# Side-chain edits in a nanobody directed at a Pam3 gp18 plug domain

A protein surface that mixes aromatic rings, small nonpolar residues and charged groups poses a problem of fit: a binder has to cover the hydrophobic parts closely without burying polar atoms that lack partners. The site considered here, built from strands and adjoining loops, is such a surface. It belongs to a cyanophage baseplate Pam3 plug gp18 domain-containing protein from Enterobacteriaceae, and the binder is a 124-residue nanobody. All structures are predicted, and every binding outcome is computed from them rather than measured.

Target sequence: MQPAYYEINVIPSIADQEFTSSLNGVVLNMRLFFATTTKLWWLEISDADMTVTLSQICLRPGVWHKLSGKMPGYTGAGAVGVARLRPNEPFGDVNAFAGGFGLFFYDEVESE

Starting nanobody: QVQLQESGGGLVQAGGSLRLSCTTSGFTFSILAMSWFRQAPGEEREFVGEIQVIFNETRYADSVKGRFTISRDNAKNTFYLQMNSLKTEDTAVYYCARLDVVYSSRGRFEYGPWGQGTQVTVSS

A model of the two together, with the target as the first chain:
């Protein structure tokens, strides 16, 4: 087994978007939204087939949020996280994902 | 361009210890991880362990967990692989690799480029 990292592609500067991502063979429905009052980014993750919200995550740069224990039936090593890609840019901004920050998925895969 | 230099390999008796070094040019926010891989003759390259730079977490392959430790010296842009309780099965060329957000293929980030590596030989 080895680490694998994936980018979750989002439309930059959109305060509320919903999309489906296929991440290491797992299909997840995601809603990424910016709460303008608190200036916090949130990610809601649900099983696309079940249409049930499985996790709500307050995103913080530099933190991996593991999906195990947050999604019924999920036993993998998958996690979502935000990484800072440029210095001196605020995360509490609707434009955070326009180059200053990236949204990523981590998992473990069989070695090649 | 990113440059990686491995050093510290050699011949060691089983049960012994060895420390490998990896020096890299340029430390940027685009680096997700610094990793160690190994390859024995006729085998595929195998993940050994990594340090997630921004998240400051370490991960290890099950075959080396408890015996190998990765650490870093930010002042010198140097990463270390401390290998203890070495076994003959640990004989391989060891490679340091860098995972950078600017390197992606087919939606997954890839390690690279790869250097020449450093040979570790564990005798019984």

Numbering is sequential along each chain and follows no antibody scheme. In the starting model, binder F29 in CDR1 rests against target L85 and P87, while binder I54 and F55 in CDR2 lie by target A83. Binder E50 and Q52 hydrogen-bond to target Y5, as does the backbone of binder F109 in CDR3. Every edit is to the nanobody, and each trial is built on, and compared with, the best design so far.

## Trial 1. F29Y and F55H

With F29Y and F55H together, predicted affinity decreases. Binder F29 originally touches target L85 and P87, and F55 covers target G62, V63, W64, V82 and A83. The variant cannot be placed reliably. Both edits bring polar atoms to largely nonpolar contacts, so either could be responsible, and neither is kept.

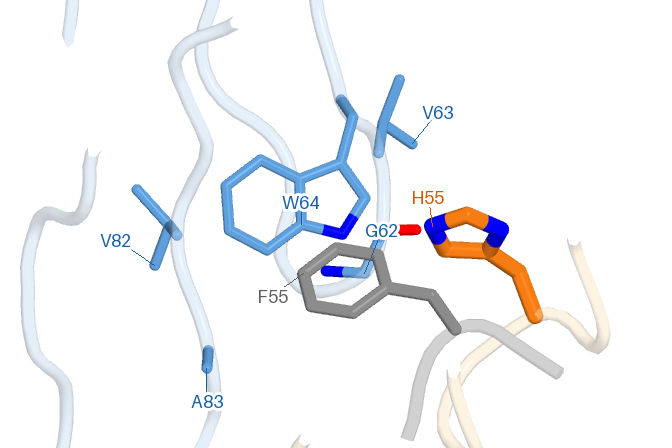
F55H beside target G62, V63, W64, V82 and A83, with the old side chain gray, the new one orange and target residues blue. These views use one predicted model apiece and draw its polar contacts as dashes; the text goes by what most predictions agree on, which may be fewer bonds.

## Trial 2. F55I

The single edit F55I ranks far lower than the starting design, and no dependable binding mode emerges. Isoleucine is hydrophobic, but it is branched and shorter than phenylalanine. It probably cannot span the target patch from G62 to A83 as the flat ring does.

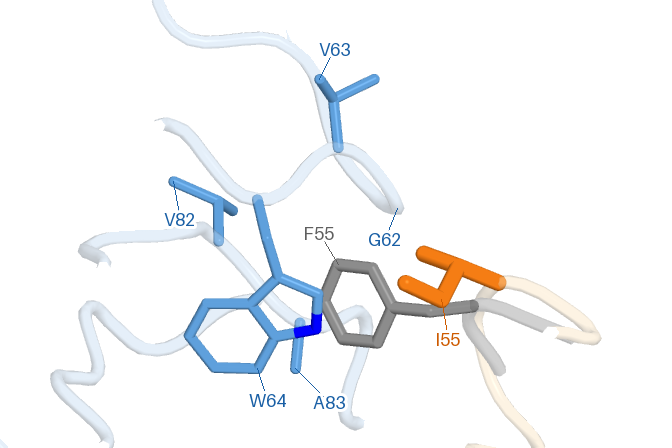
F55I with target G62, V63, W64, V82 and A83.

## Trial 3. F55V and R59F

Pairing F55V with R59F decreases predicted affinity. Valine replaces the ring lying against target W64, while phenylalanine cannot reproduce arginine's side-chain hydrogen bonding, and binder R59 had been bonded to target Y106. The new contacts are uncertain, and this trial does not separate the two CDR2 edits.

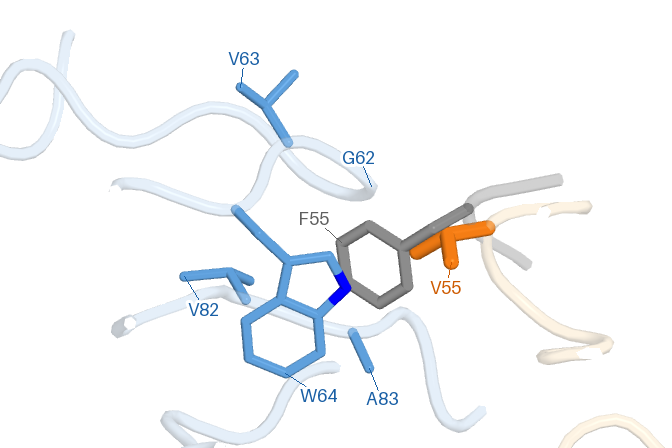
F55V near target G62, V63, W64, V82 and A83.

## Trial 4. F29D

F29D ranks lower. The original ring lies against L85 and P87 of a target loop, whereas the aspartate variant has no well-defined placement. A short carboxylate offers little nonpolar surface and is costly to remove from water, which plausibly makes it a poor neighbour for leucine and proline.

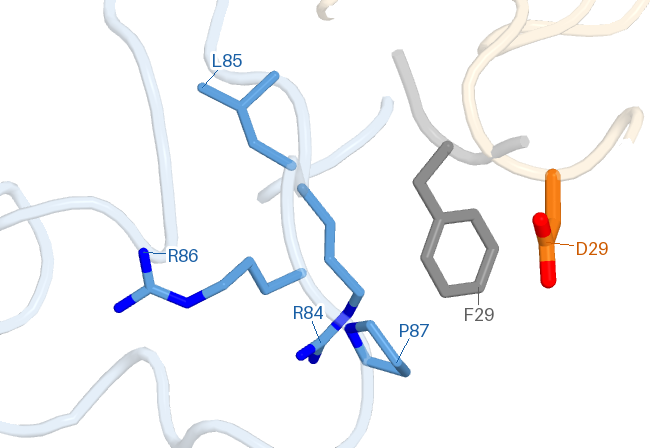
F29D laid onto the earlier design's pose, with target R84, L85, R86 and P87.

## Trial 5. F55L

Predicted affinity decreases sharply with F55L. As with isoleucine, the model no longer settles on a bound arrangement. Two aliphatic residues of different shape now give the same result, suggesting that the patch around target W64 and A83 needs a broad ring as well as hydrophobicity.

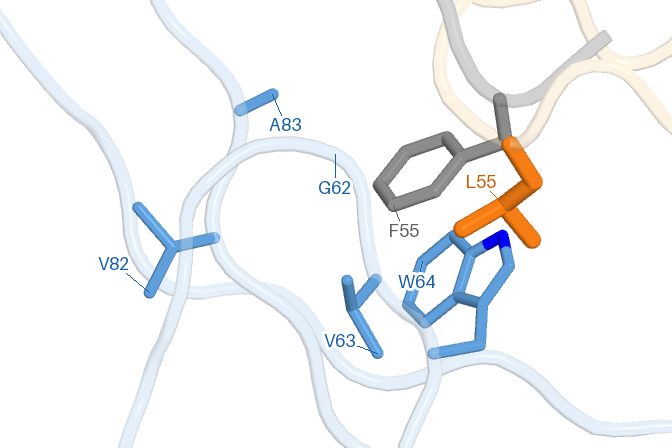
F55L superimposed on the earlier pose, with target G62, V63, W64, V82 and A83.

## Trial 6. F109E

The F109E variant ranks far lower. Binder F109 contacts target Y5, Y6, E7 and F104 and forms a backbone-to-backbone hydrogen bond with Y5. None of this can be confirmed for glutamate. A negative charge among aromatic rings, and close to target E7, is a likely cause.

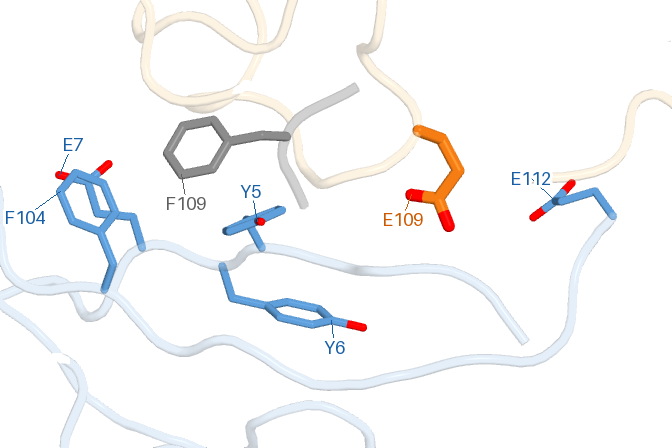
F109E overlaid on the earlier pose, with target Y5, Y6, E7, F104 and E112.

## Trial 7. F109Y

F109Y decreases predicted affinity. Tyrosine retains the ring that meets target Y5 and F104, yet the complex becomes uncertain. The only addition is a hydroxyl, so the site may lack either room or a hydrogen-bond partner at the ring's tip.

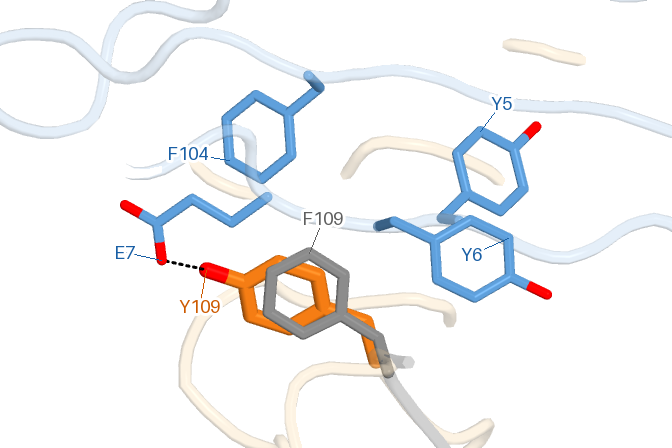
F109Y among target Y5, Y6, E7 and F104.

## Trial 8. G107Q and R108F

Together, G107Q and R108F rank lower, leaving the starting nanobody as the best design so far. Binder G107 only grazes target Y5, Y6 and E7, while R108 lies along target A4 and Y6. Losing glycine's backbone freedom or arginine's flexible, charged side chain could disturb CDR3, but no trustworthy model of the variant distinguishes these possibilities.

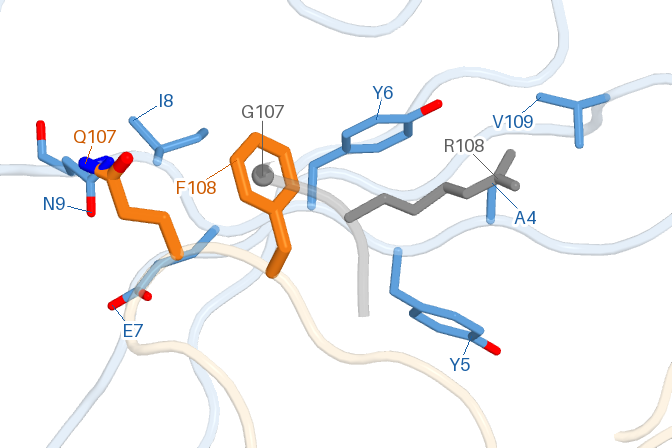
G107Q and R108F laid onto the earlier pose, with target A4 through N9 and V109.

## Trial 9. F55W and R59F

With F55W and R59F, predicted affinity increases, and both edits are carried forward. Binder W55 keeps the contacts with target G62, V63, W64 and A83, though not V82. Binder F59 gives up the hydrogen bond to target Y106 but still lies against that residue, and it also reaches target P3 and E108.

R59F was present in trial 3 as well, so the comparison favors tryptophan over valine at position 55, probably for its broad aromatic face. The contribution of R59F itself remains unresolved.

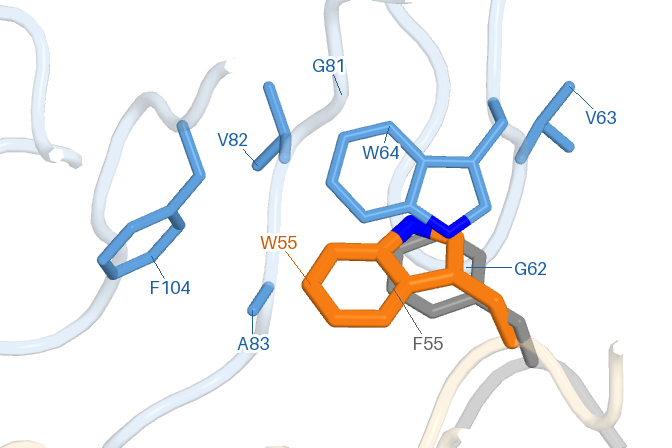
F55W with target G62, V63, W64, G81, V82, A83 and F104.

## Trial 10. L32H and F59Y

Combining L32H with F59Y gives a design that ranks far lower. In the best design so far, binder L32 touches target F104, and F59 meets target P3, Y106 and E108. Each edit adds polarity to a nonpolar side chain, which may carry a desolvation cost, but the variant's placement is too doubtful to implicate either.

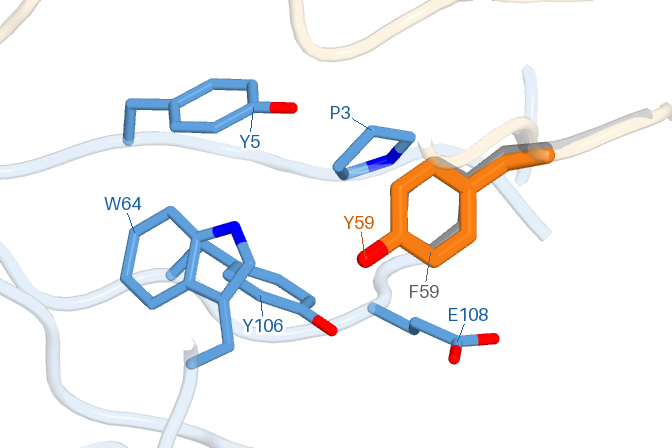
F59Y overlaid on the earlier pose, with target P3, Y5, W64, Y106 and E108.

## Trial 11. F29W and E57A

F29W with E57A produces a large decrease in predicted affinity, and no clear docking geometry remains. Beforehand, binder F29 lies against target R84, L85 and P87, whereas binder E57 has no persistent contact. Tryptophan may be too bulky for that target loop, although an indirect effect of E57A on CDR2 cannot be excluded.

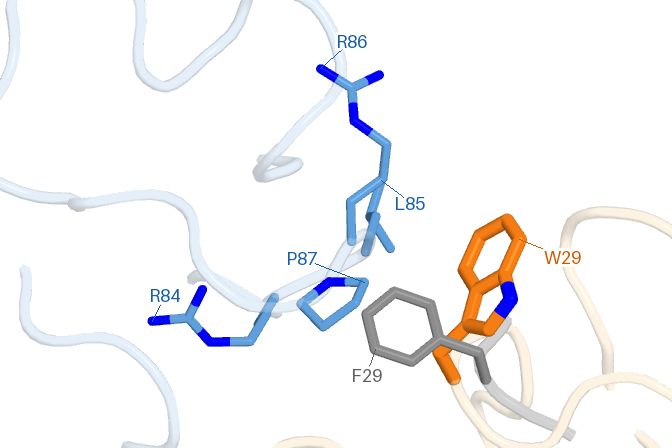
F29W superimposed on the earlier pose, with target R84, L85, R86 and P87.

## Trial 12. F109L

F109L ranks higher and joins the best design so far. Leucine preserves the backbone hydrogen bond to target Y5 and the packing against Y5 and F104, while the contact with Y6 disappears. The contacts alone do not explain the gain. Taken with glutamate and tyrosine, the result suggests that this position prefers a nonpolar side chain, and that a compact one fits more easily.

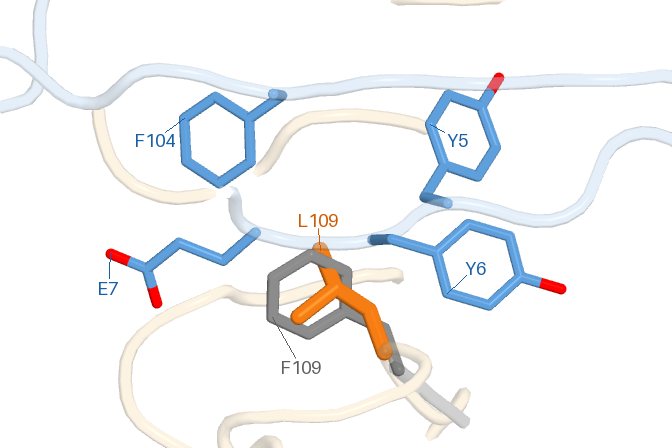
F109L beside target Y5, Y6, E7 and F104.

## Trial 13. I54Y and F59R

Predicted affinity increases with I54Y and F59R, and both are retained. Where binder I54 touches only target A83, Y54 extends to P61, G62 and R84 as well. Neighbouring binder W55 gains a contact with target G81. The restored R59 stays against target Y106, without its earlier hydrogen bond, and the contacts with P3 and E108 are lost. Wider coverage by tyrosine is a plausible explanation, but neither edit is tested alone.

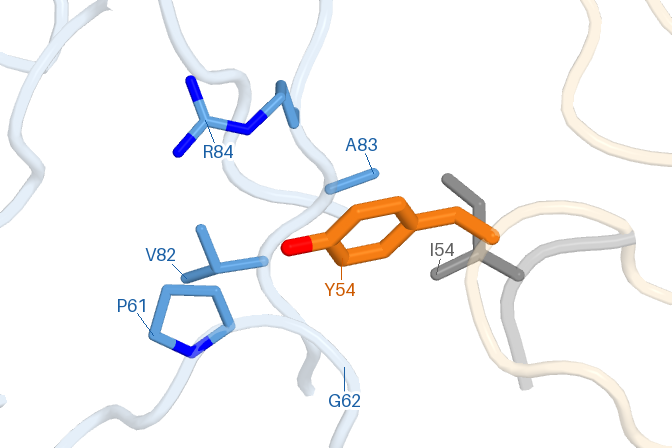
I54Y with target P61, G62, V82, A83 and R84.

## Trial 14. Y54Q and Y111N

The variant carrying Y54Q and Y111N ranks far lower and cannot be positioned with confidence. Glutamine removes the ring that covers target P61, G62, A83 and R84. Binder Y111 only brushes target P3 and Y5, but it might support the shape of CDR3, so the loss cannot be assigned to position 54 alone.

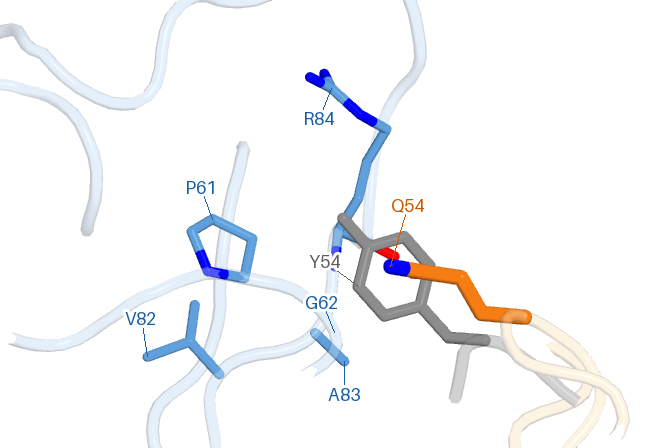
Y54Q laid onto the earlier pose, with target P61, G62, V82, A83 and R84.

## Trial 15. E50R

E50R greatly decreases predicted affinity. Binder E50 sits against target P3 and Y5 and hydrogen-bonds to the latter, while the arginine variant yields no reliable complex. The edit reverses the charge, lengthens the side chain and exchanges a hydrogen-bond acceptor for a donor, any of which could upset the fit around target Y5.

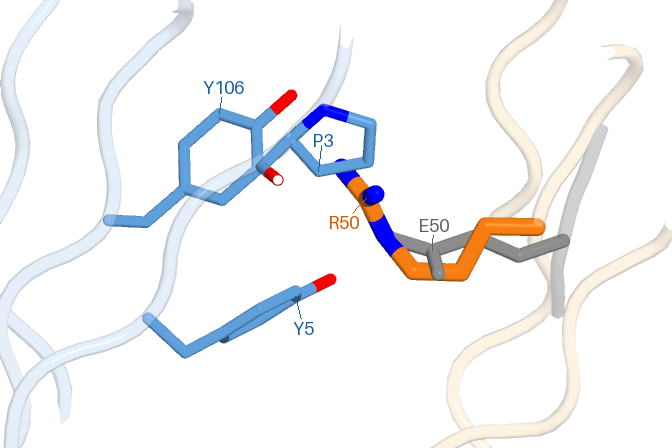
E50R overlaid on the earlier pose, with target P3, Y5 and Y106.

## Trial 16. F29Y and R108V

F29Y and R108V together rank lower. Binder Y29 meets target R84, L85 and P87 just as phenylalanine does, whereas V108 keeps target Y6 but loses A4. Valine's shorter reach may account for the decrease, though the added hydroxyl at position 29 could carry a cost of its own.

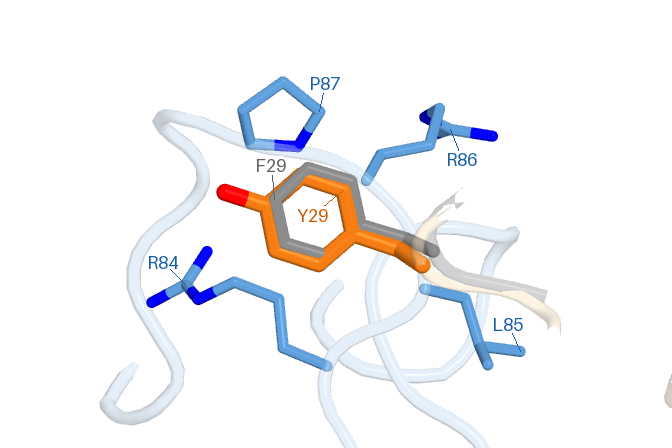
F29Y beside target R84, L85, R86 and P87.

## Trial 17. L99W

With L99W, predicted affinity decreases. Both leucine and tryptophan at this CDR3 position contact target Y5, so the contacts offer no direct explanation. The larger ring finds no new partner and may crowd the other binder residues gathered around that tyrosine.

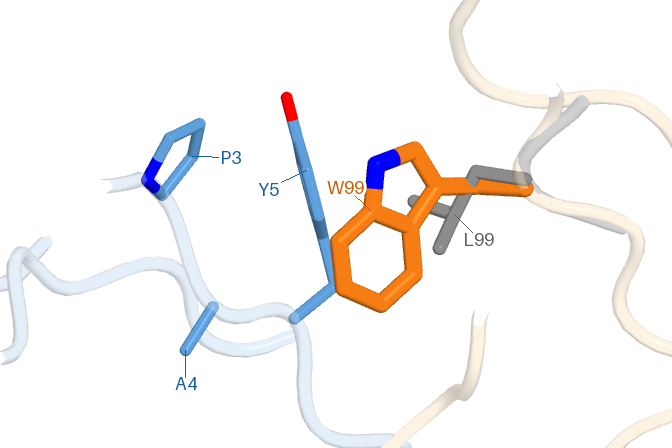
L99W near target P3, A4 and Y5.

## Trial 18. L32K

L32K ranks far lower and is not kept. Binder L32 makes a nonpolar contact with target F104, and the lysine variant has no convincing bound arrangement. The cost of burying a charge there, possibly with repulsion from target R84, would fit this result.

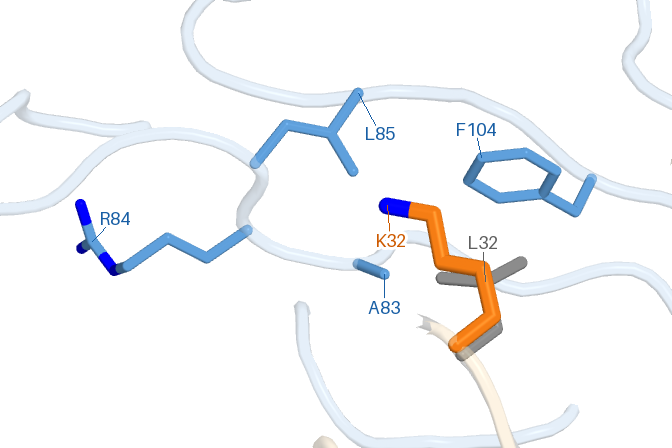
L32K superimposed on the earlier pose, with target A83, R84, L85 and F104.

## The final design and the target's preferences

The best design overall comes from trial 13. It differs from the start by I54Y, F55W and F109L, with position 59 back at arginine. It ranks far higher than the starting nanobody, and its interface is predicted with moderate confidence.

Final nanobody: QVQLQESGGGLVQAGGSLRLSCTTSGFTFSILAMSWFRQAPGEEREFVGEIQVYWNETRYADSVKGRFTISRDNAKNTFYLQMNSLKTEDTAVYYCARLDVVYSSRGRLEYGPWGQGTQVTVSS

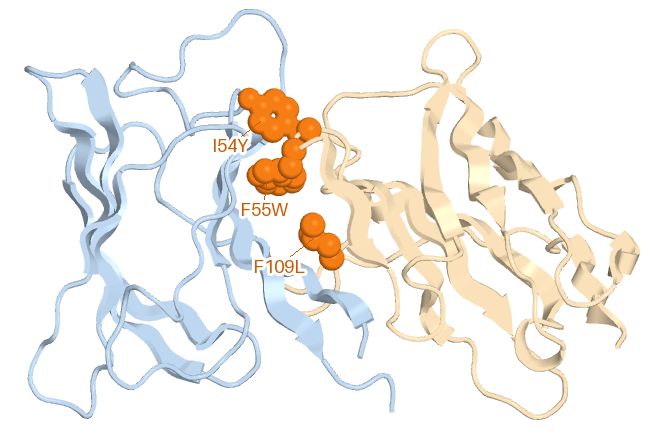
The final complex, with the target pale blue, the binder pale orange and the side chains that differ from the start as orange spheres.

The predictions favor large aromatic side chains in CDR2, over the target surface formed by P61 to W64 and G81 to R84. Binder position 55 does best with tryptophan or phenylalanine and poorly with aliphatic residues. Tyrosine appears to suit position 54, although that evidence comes from paired edits.

Around target Y5, the favored binder keeps the hydrogen bonds from E50, the unedited Q52 and the backbone of residue 109, with leucines at 99 and 109 supplying nonpolar contact. It also keeps L32 against target F104, F29 against the target loop at L85 and P87, and R108 along target A4 and Y6. The preference at binder position 59 is unsettled.

The predictions disfavor charge at binder positions 29, 32 and 109, arginine at 50, a hydroxyl-bearing ring at 109 and extra bulk at 99. Overall, they point to broad rings on the CDR2 patch, and to compact nonpolar side chains with preserved hydrogen bonds around target Y5.